# Design review: a nanobody against a bacterial nucleotidyltransferase domain-containing protein

Target, a bacterial nucleotidyltransferase domain-containing protein: MLSETDQQIVNRFKGLLHEQGVPVEDLIVFGSRARGDAETDSDLDILIVVSRKDKEVVRIVDHCAWEIGFNESIIIQPVVMTHQQAYESPERVSLLMQAVREEGVHV

Starting nanobody, numbered sequentially along the chain: QVQLQESGGGLVQPGGSLRLSCAASGFSISTAMLRWYRQAPGEEREFVAFIIGPRDRTNYADSVKGRFTISRDNGKNTLYLQMNSLKPEDTAVYFCVAEFNPDRASWGQGTQVTVSS

Predicted structure:
């Protein structure tokens, strides 16, 4: 479960992604902050499911994550996948997607 | 021109201490994510520590937790790494890094730390 502080950080990140034109379909926090066992200095692991993925989308996501993370004094670790990559391809059985399915918090 | 210059390395006995400094010029260290990395001969570069953002949030590699302390002095534009209880395994070239965004970082030239009897 996300803390109130983490939810506010994610909301700012989501807002910035929207402002920058990233075609977000879903945002899913996973890892220790989703499980509720995070240390204050734990990374914020977040999957961004997009309708279309290219190098520019990935670059914009990385910059948004860096800006929000810098201002909040945390490391945001973004992973960008299309819907097909997340739910319909071999990546869906990866250790990352297993964590997302088991403990992910949709935001 | 952005530059980072490390100093304070040297030869030290096991159990000893060193303090590394990284003097920055051409930018304010308050605007960057700051990190230390190290590289032992024949190995890949290994993360050591970072300090980030306005609250000075820090984190460390497990191998150095409790022994190393990262800090900075914005007034002197200098990043530090205090290394205590040094072990032979800490022998490496140590680099400071300033990350300005995901696409742009500057690295120092490195300073050698050797821990040996």
């Amino acid at each position: 479960m996300l803390s109130e502080t983490d939810q506010q950080i994610v909301n700012r990140f989501k807002g910035l992604l929207h402002e920058q034109g990233v075609p977000v379909e879903d945002l899913i926090v996973f890892g220790s902050r989703a499980r509720g066992d995070a240390e204050t200095d734990s990374d914020l692991d977040i999957l961004i499911v997009v309708s279309r993925k290219d190098k520019e989308v990935v670059r914009i996501v990385d910059h948004c994550a860096w800006e929000i993370g810098f201002n909040e004094s945390i490391i945001i670790q973004p992973v960008v996948m299309t819907h097909q990559q997340a739910y319909e391809s071999p990546e869906r059985v990866s250790l990352l997607m297993q964590a997302v399915r088991e403990e992910g918090v949709h935001v | 021109q952005v530059q980072l210059q490390e100093s304070g390395g040297g030869l030290v006995q096991p159990g000893g201490s060193l303090r590394l400094s990284c003097a920055a010029s051409g930018f304010s260290i308050s605007t960057a994510m700051l990190r230390w990395y190290r590289q032992a001969p024949g190995e890949e570069r290994e993360f050591v520590a970072f300090i980030i953002g306005p609250r000075d949030r820090t984190n460390y590699a497990d191998s150095v937790k409790g022994r190393f302390t990262i800090s900075r002095d914005n007034g002197k534009n200098t990043l530090y790494l205090q290394m205590n209880s040094l072990k032979p395994e800490d022998t490496a070239v140590y680099f400071c890094v300033a990350e300005f965004n995901p696409d742009r970082a500057s690295w120092g030239q490195g300073t050698q730390v050797t821990v040996s009897s």

All structures and binding effects here, however plausible, are computed rather than measured.

1. Of the starting nanobody, which is the first baseline, and its CDR2 variant Thr58→Phe, the better predicted binder is the baseline. Thr58 only grazes the target's Asp41, and with Phe the complex cannot be modelled with confidence. A bulky ring may fit poorly at this edge, though no contacts are available to show it.

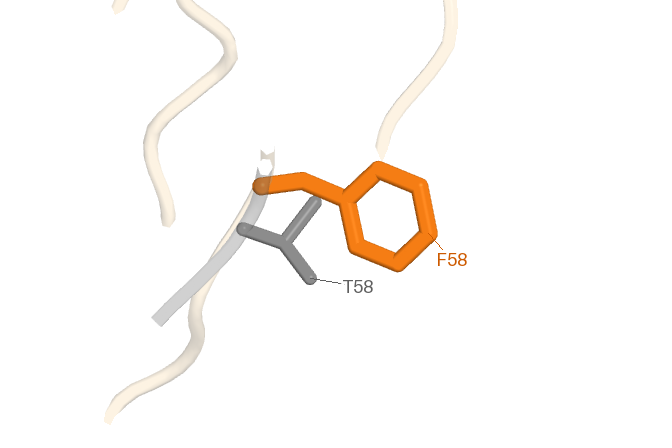
Thr58→Phe, with the old side chain gray and the new one orange; target residues, blue in these close-ups, are too distant to appear here. Throughout, dashed lines are the polar contacts of just the one model drawn; a bond that most other predictions lack is treated as absent in the text.

2. With Ala32→Gln in CDR1, Phe50→Leu in CDR2 and Glu99→Pro in CDR3, the binder is predicted to underperform the baseline by a wide margin. In the baseline, Ala32 brushes the target's Phe70, Phe50 rests against its Ile75, and Glu99 hydrogen-bonds to its Trp66. The variant has no reliable binding geometry, and the loss cannot be assigned to any one substitution.

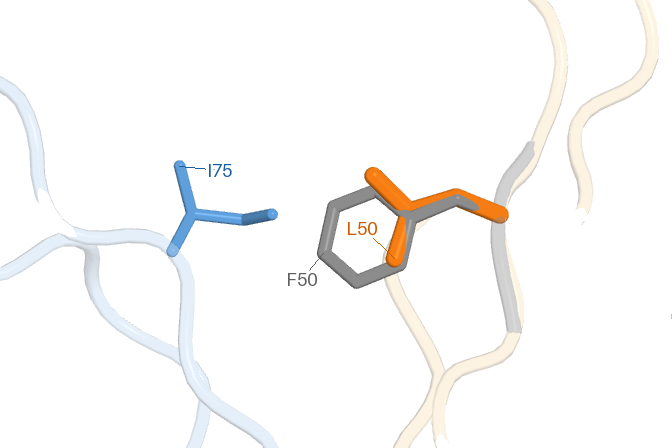
Phe50→Leu beside target Ile75, with the variant laid onto the earlier design's pose.

3. Swapped into CDR3 of the baseline, Asp103→Tyr boosts predicted binding. Asp103 hydrogen-bonds to the target's His63, whereas Tyr lies along the helix against Arg59, Asp62 and His63 and hydrogen-bonds to Asp62. The ring probably helps by covering more surface, while also removing a negative charge near an acidic residue. This variant becomes the baseline.

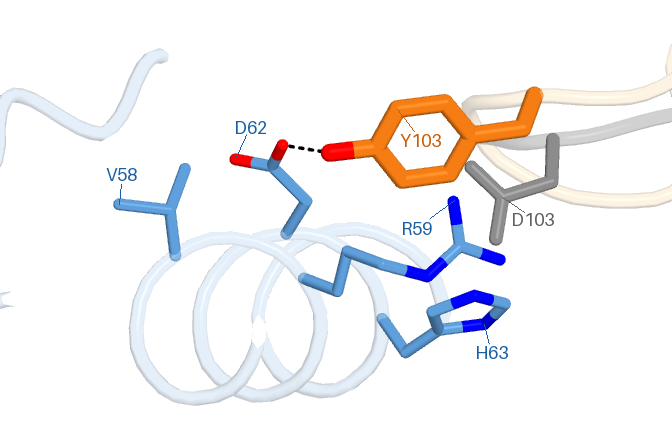
Asp103→Tyr with target Val58, Arg59, Asp62 and His63.

4. The Glu99→Thr variant, in CDR3, is a far worse predicted binder than the baseline. Thr touches the target's Trp66 but loses the hydrogen bond to it, and the binder's Met33 comes away from target Phe70. Glutamate's long reach and carboxylate seem suited to accepting a bond from the indole NH, a role the short hydroxyl side chain does not take over.

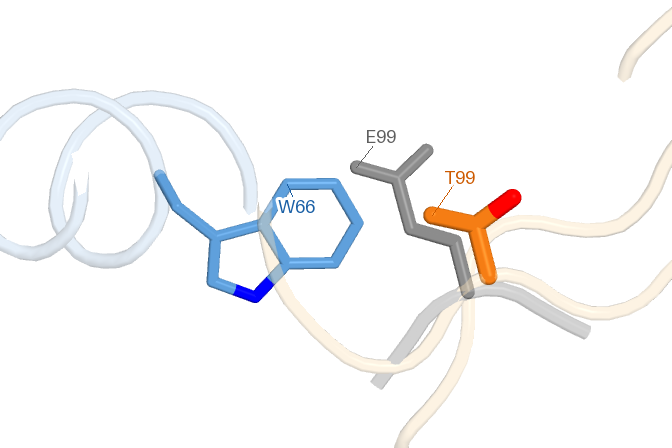
Glu99→Thr beside target Trp66.

5. Between the baseline and the CDR1 variant Thr31→Ser, neither is the better predicted binder. Both side chains skim the target's Trp66 and Phe70, so the methyl group of Thr appears to contribute little. Thr31 stays.

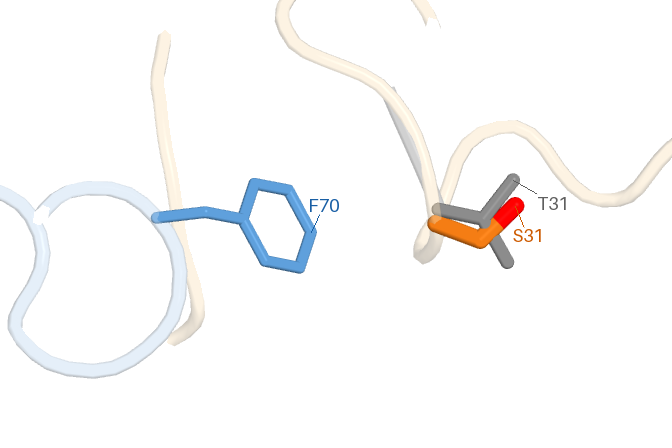
Thr31→Ser beside target Phe70.

6. Carrying Glu99→Val in CDR3, the binder is expected to underperform the baseline. Like Thr, Val trades the hydrogen bond to target Trp66 for packing, and Met33 again loses target Phe70. The backbone of the binder's Phe100 gains a hydrogen bond to Trp66, which may soften the loss, but neither short, branched residue appears to replace glutamate.

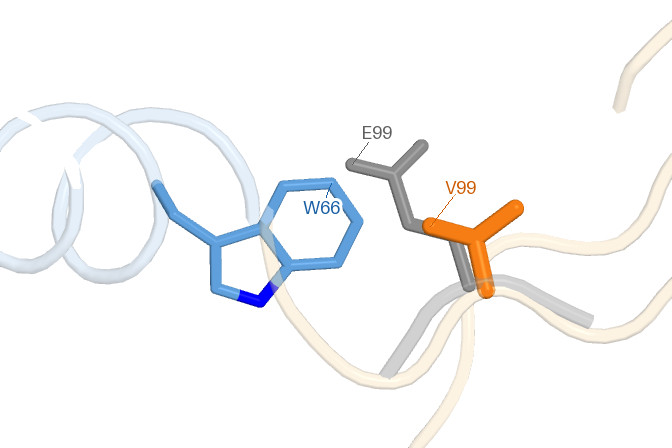
Glu99→Val beside target Trp66.

7. Introduced into CDR1, Met33→Ile strengthens modelled binding over the baseline. Both residues sit against the target's Trp66 and Phe70, so the contacts alone do not explain the gain. Ile is stiffer than Met and may fill this aromatic patch with less loss of flexibility. The substitution is carried forward.

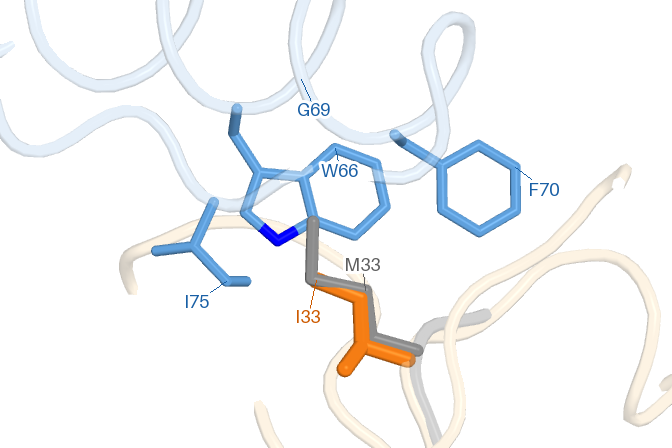
Met33→Ile with target Trp66, Gly69, Phe70 and Ile75.

8. The Phe100→Ile variant, in CDR3, is predicted to be a worse binder than the baseline. Either residue makes only marginal contact with target Trp66, which leaves the result unexplained. The ring may instead support the shape of the binder's own loop.

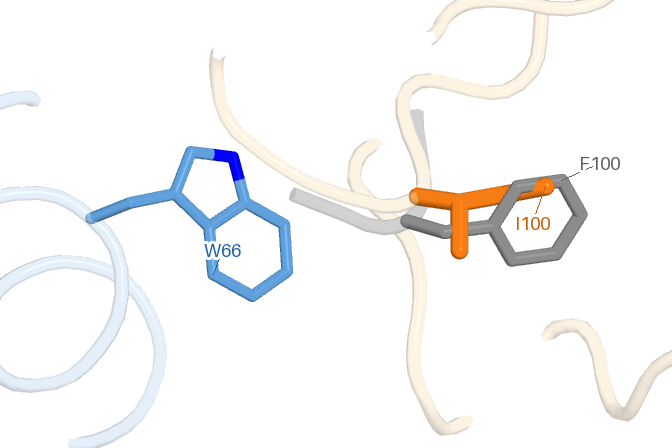
Phe100→Ile beside target Trp66.

9. Of the baseline and a variant combining Ser28→Ala in CDR1 with Arg55→Lys and Asp56→Ala in CDR2, the better predicted binder is the variant. Position 28 has no lasting target contact either way, and Ala56 newly brushes target Ser73. Lys55 gives up the contacts Arg makes with target Glu72, including a salt bridge, but keeps its packing and backbone hydrogen bond to Ser73. The binder's Ile52 gains contact with target Ile74, while Gly53 loses a backbone bond to Ser73. The salt bridge thus seems dispensable, though no single substitution can be credited. All three enter the baseline.

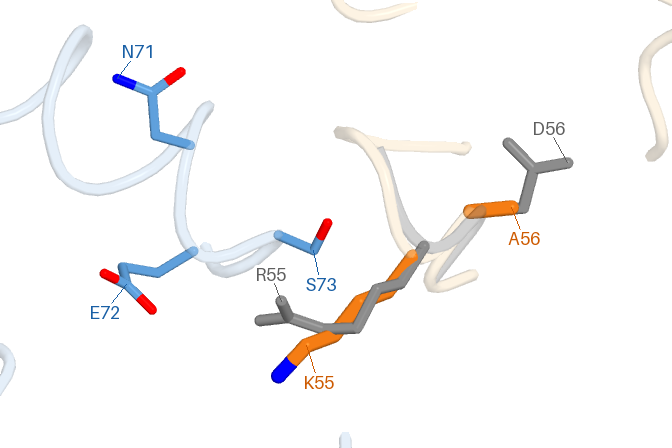
Arg55→Lys and Asp56→Ala with target Asn71, Glu72 and Ser73.

10. With Ser30→Asn in CDR1, the binder is computed to perform like the baseline. Each small polar residue sits at the fringe of target Phe70, apparently too peripheral for the difference to matter. Ser30 is retained.

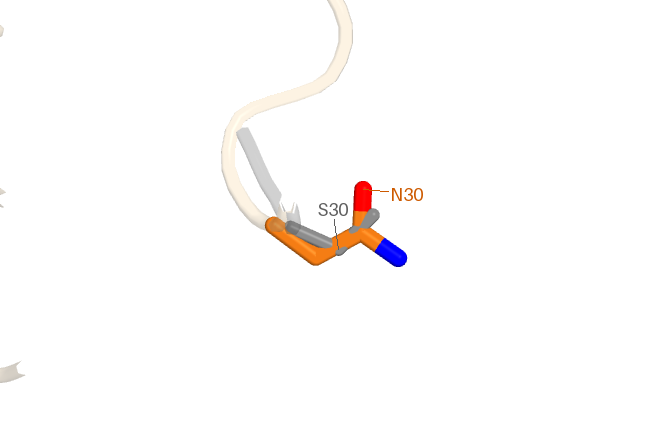
Ser30→Asn, with no target residue near enough to be drawn.

11. Swapped in together, Phe50→Leu and Thr58→Ala in CDR2 and Glu99→Pro in CDR3 severely impair predicted binding. The original residues meet the target's Ile75, Asp41 and Trp66, respectively, and no dependable complex emerges without them. Losing Glu99 is a plausible cause, given variants 4 and 6, but Leu50 accompanies Pro99 here as in variant 2, so their effects cannot be separated.

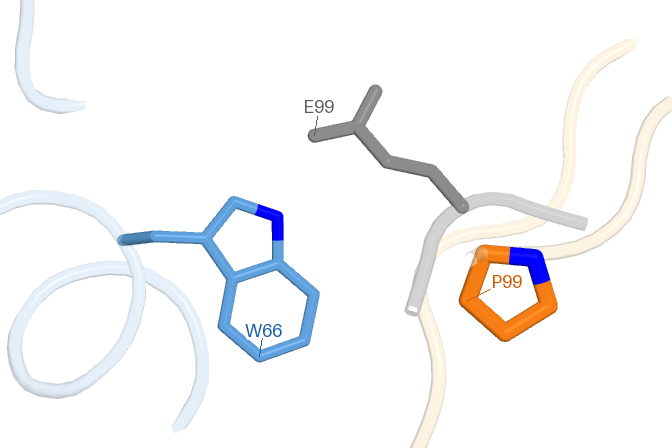
Glu99→Pro beside target Trp66, with the variant laid onto the earlier design's pose.

12. The Pro54→His variant, in CDR2, is a worse modelled binder than the baseline. Pro54 nestles against the target's Asn71. His loses that contact and forms a backbone hydrogen bond to target Ser73, while the binder's Ile52 slips off target Ile74. Proline's rigidity may hold CDR2 in a shape that is worth more than the new bond.

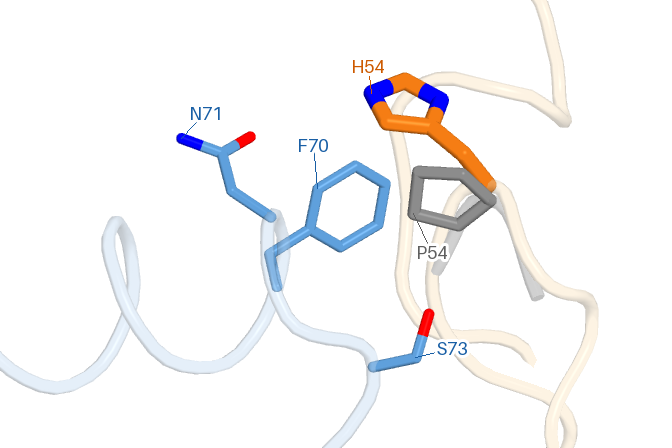
Pro54→His with target Phe70, Asn71 and Ser73.

13. Between the baseline and the CDR3 variant Pro102→Trp, the better predicted binder is the baseline, by far. Pro102 fits against the target's Asp62, His63 and Trp66. Trp keeps Asp62 and Trp66, reaches Pro78 and bonds to the Asp62 backbone, but binder positions 101 to 103 all lose His63, and Glu99 loses its bond to Trp66. New packing of the binder's Pro54 on Phe70 and Asn101 on Trp66 does not compensate. The large ring probably pushes CDR3 out of place.

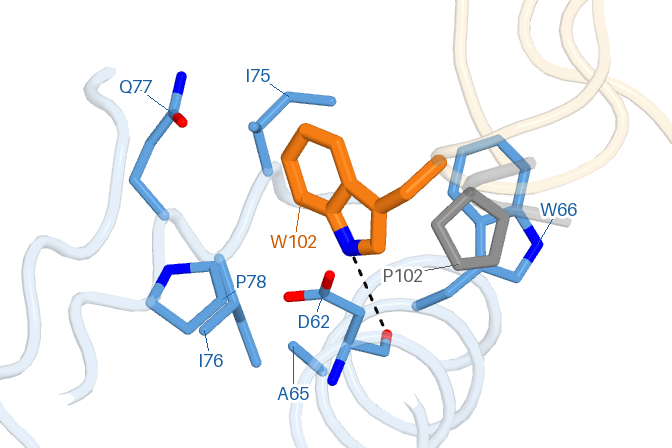
Pro102→Trp with target Asp62, Ala65, Trp66 and Ile75 through Pro78.

14. Given Thr58→Val in CDR2, the binder is expected to match the baseline. Val resembles Thr in shape and grazes target Asp41 in the same way. Together with variant 1, this suggests that size matters more here than the hydroxyl. Thr58 stays.

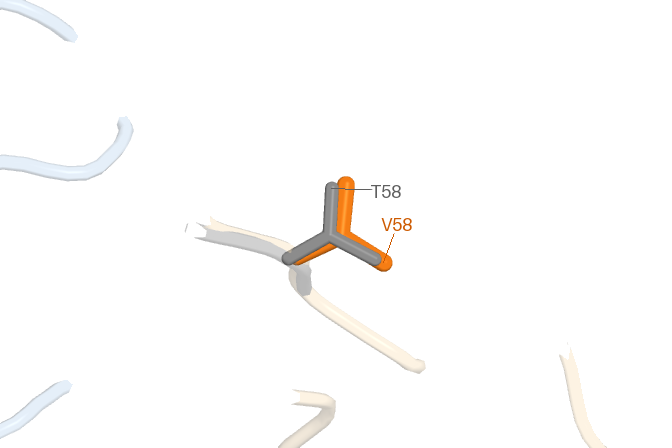
Thr58→Val, with no target residue within drawing range.

15. Placed in CDR1 of the baseline, Ile33→Asn weakens predicted binding. Asn still touches the target's Trp66 and Phe70, but the binder's Ile52 loses Phe70 and Glu99 loses its bond to Trp66. The binder's Pro54 picks up Phe70 and Arg57 bonds to the target's Ser73 backbone, without making up the difference. A polar amide likely suits this aromatic patch less well than a hydrophobic side chain.

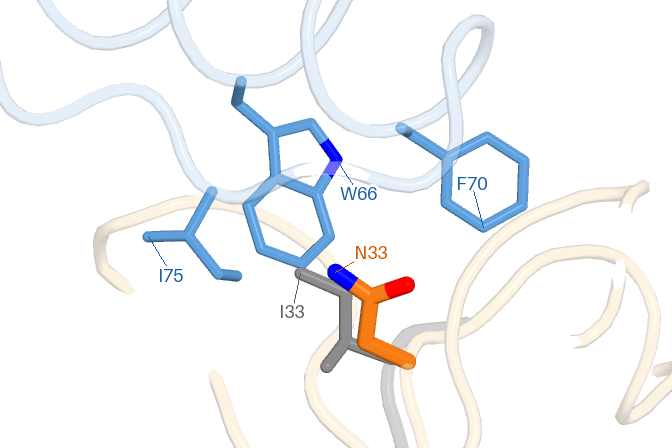
Ile33→Asn with target Trp66, Phe70 and Ile75.

16. The variant with Arg57→Asn in CDR2 and Asn101→Val and Tyr103→Leu in CDR3 is a much worse predicted binder than the baseline. Asn57 removes a like-charge pairing with the target's Arg33 and trades a hydrogen bond to the Thr40 backbone for one to the Ser73 backbone. Val101 only skims target His63 and Trp66, whereas Asn101 packs against His63, and Leu103 has no stable target contact. Loosening CDR3 from the helix may outweigh any charge relief, although these effects are not isolated.

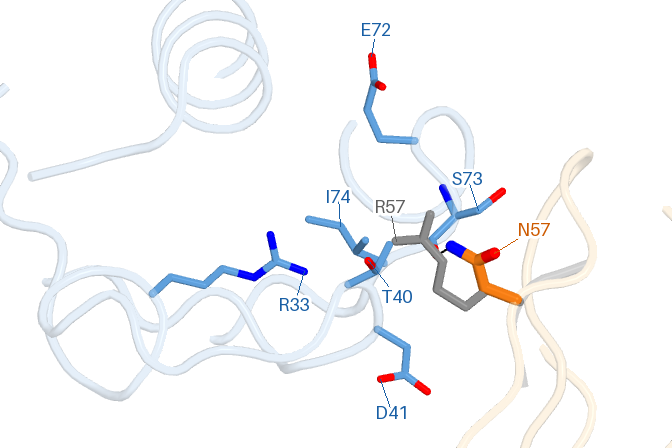
Arg57→Asn with target Arg33, Thr40, Asp41, Glu72, Ser73 and Ile74.

17. Of the baseline and a variant with Ile52→Val and Asn59→Lys in CDR2 and Tyr103→Pro in CDR3, the baseline is by far the better predicted binder. Val52 keeps its packing on the target's Phe70 and Ser73 but loses Ile74 and the backbone bond to Ser73. Lys59 touches target Asp41 without the hydrogen bond Asn makes, and no salt bridge appears. Pro103 leaves the helix, and Glu99's bond to Trp66 gives way to one from the Phe100 backbone. Any of these losses could contribute.

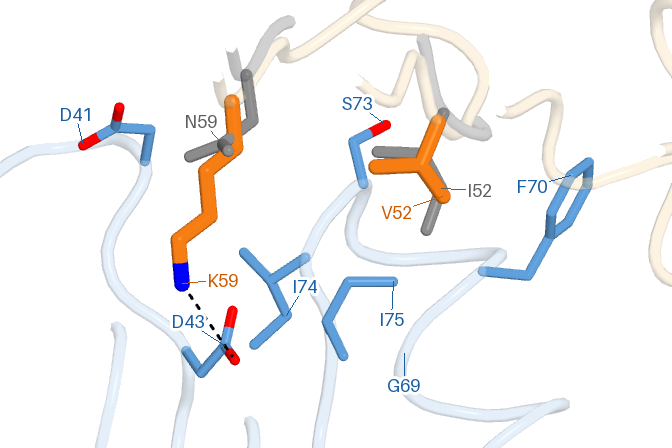
Ile52→Val and Asn59→Lys with target Asp41, Asp43, Gly69, Phe70, Ser73, Ile74 and Ile75.

The best design overall is variant 9, which carries Ser28→Ala, Met33→Ile, Arg55→Lys, Asp56→Ala and Asp103→Tyr. It is predicted to bind far better than the starting nanobody, with a confidently modelled interface.

Final sequence: QVQLQESGGGLVQPGGSLRLSCAASGFAISTAILRWYRQAPGEEREFVAFIIGPKARTNYADSVKGRFTISRDNGKNTLYLQMNSLKPEDTAVYFCVAEFNPYRASWGQGTQVTVSS

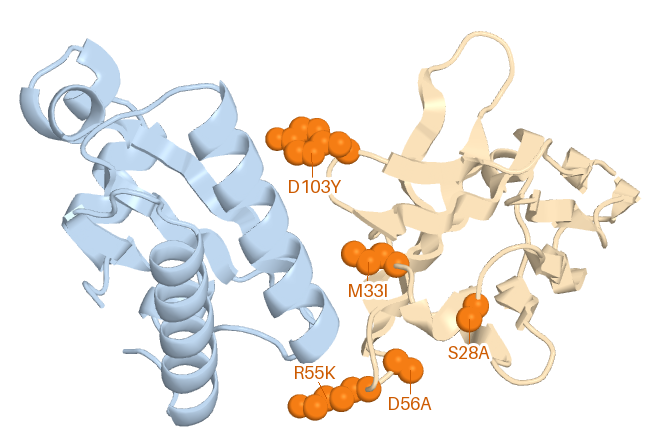
The whole final complex, with the target pale blue, the binder pale orange and side chains that differ from the start as orange spheres.

Along the target's helix from Arg59 to Phe70, the predictions favor a hydrophobic, branched Ile33 against Trp66 and Phe70, a long hydrogen-bond acceptor at Glu99 for Trp66, and a compact Pro102. They also favor Tyr103, an aromatic hydrogen-bond donor that spans Arg59, Asp62 and His63, and Phe100 despite its slight contact. Asn101 adds packing on His63 but is not tested alone.

In CDR2, the predictions favor a rigid Pro54 against target Asn71. The best design also has hydrophobic Phe50 and Ile52 covering target Phe70, Ile74 and Ile75, backbone bonds from Ile52 and Lys55 to Ser73, and polar links from Arg57 to Thr40 and Asn59 to Asp41, although these positions are only varied in combination. Binder positions 30, 31 and 58 accept conservative substitutions without predicted gain. The models argue against bulky rings at 58 and 102, a polar amide at 33, short branched residues at 99, and combinations that pull CDR3 away from the target's His63 and Trp66.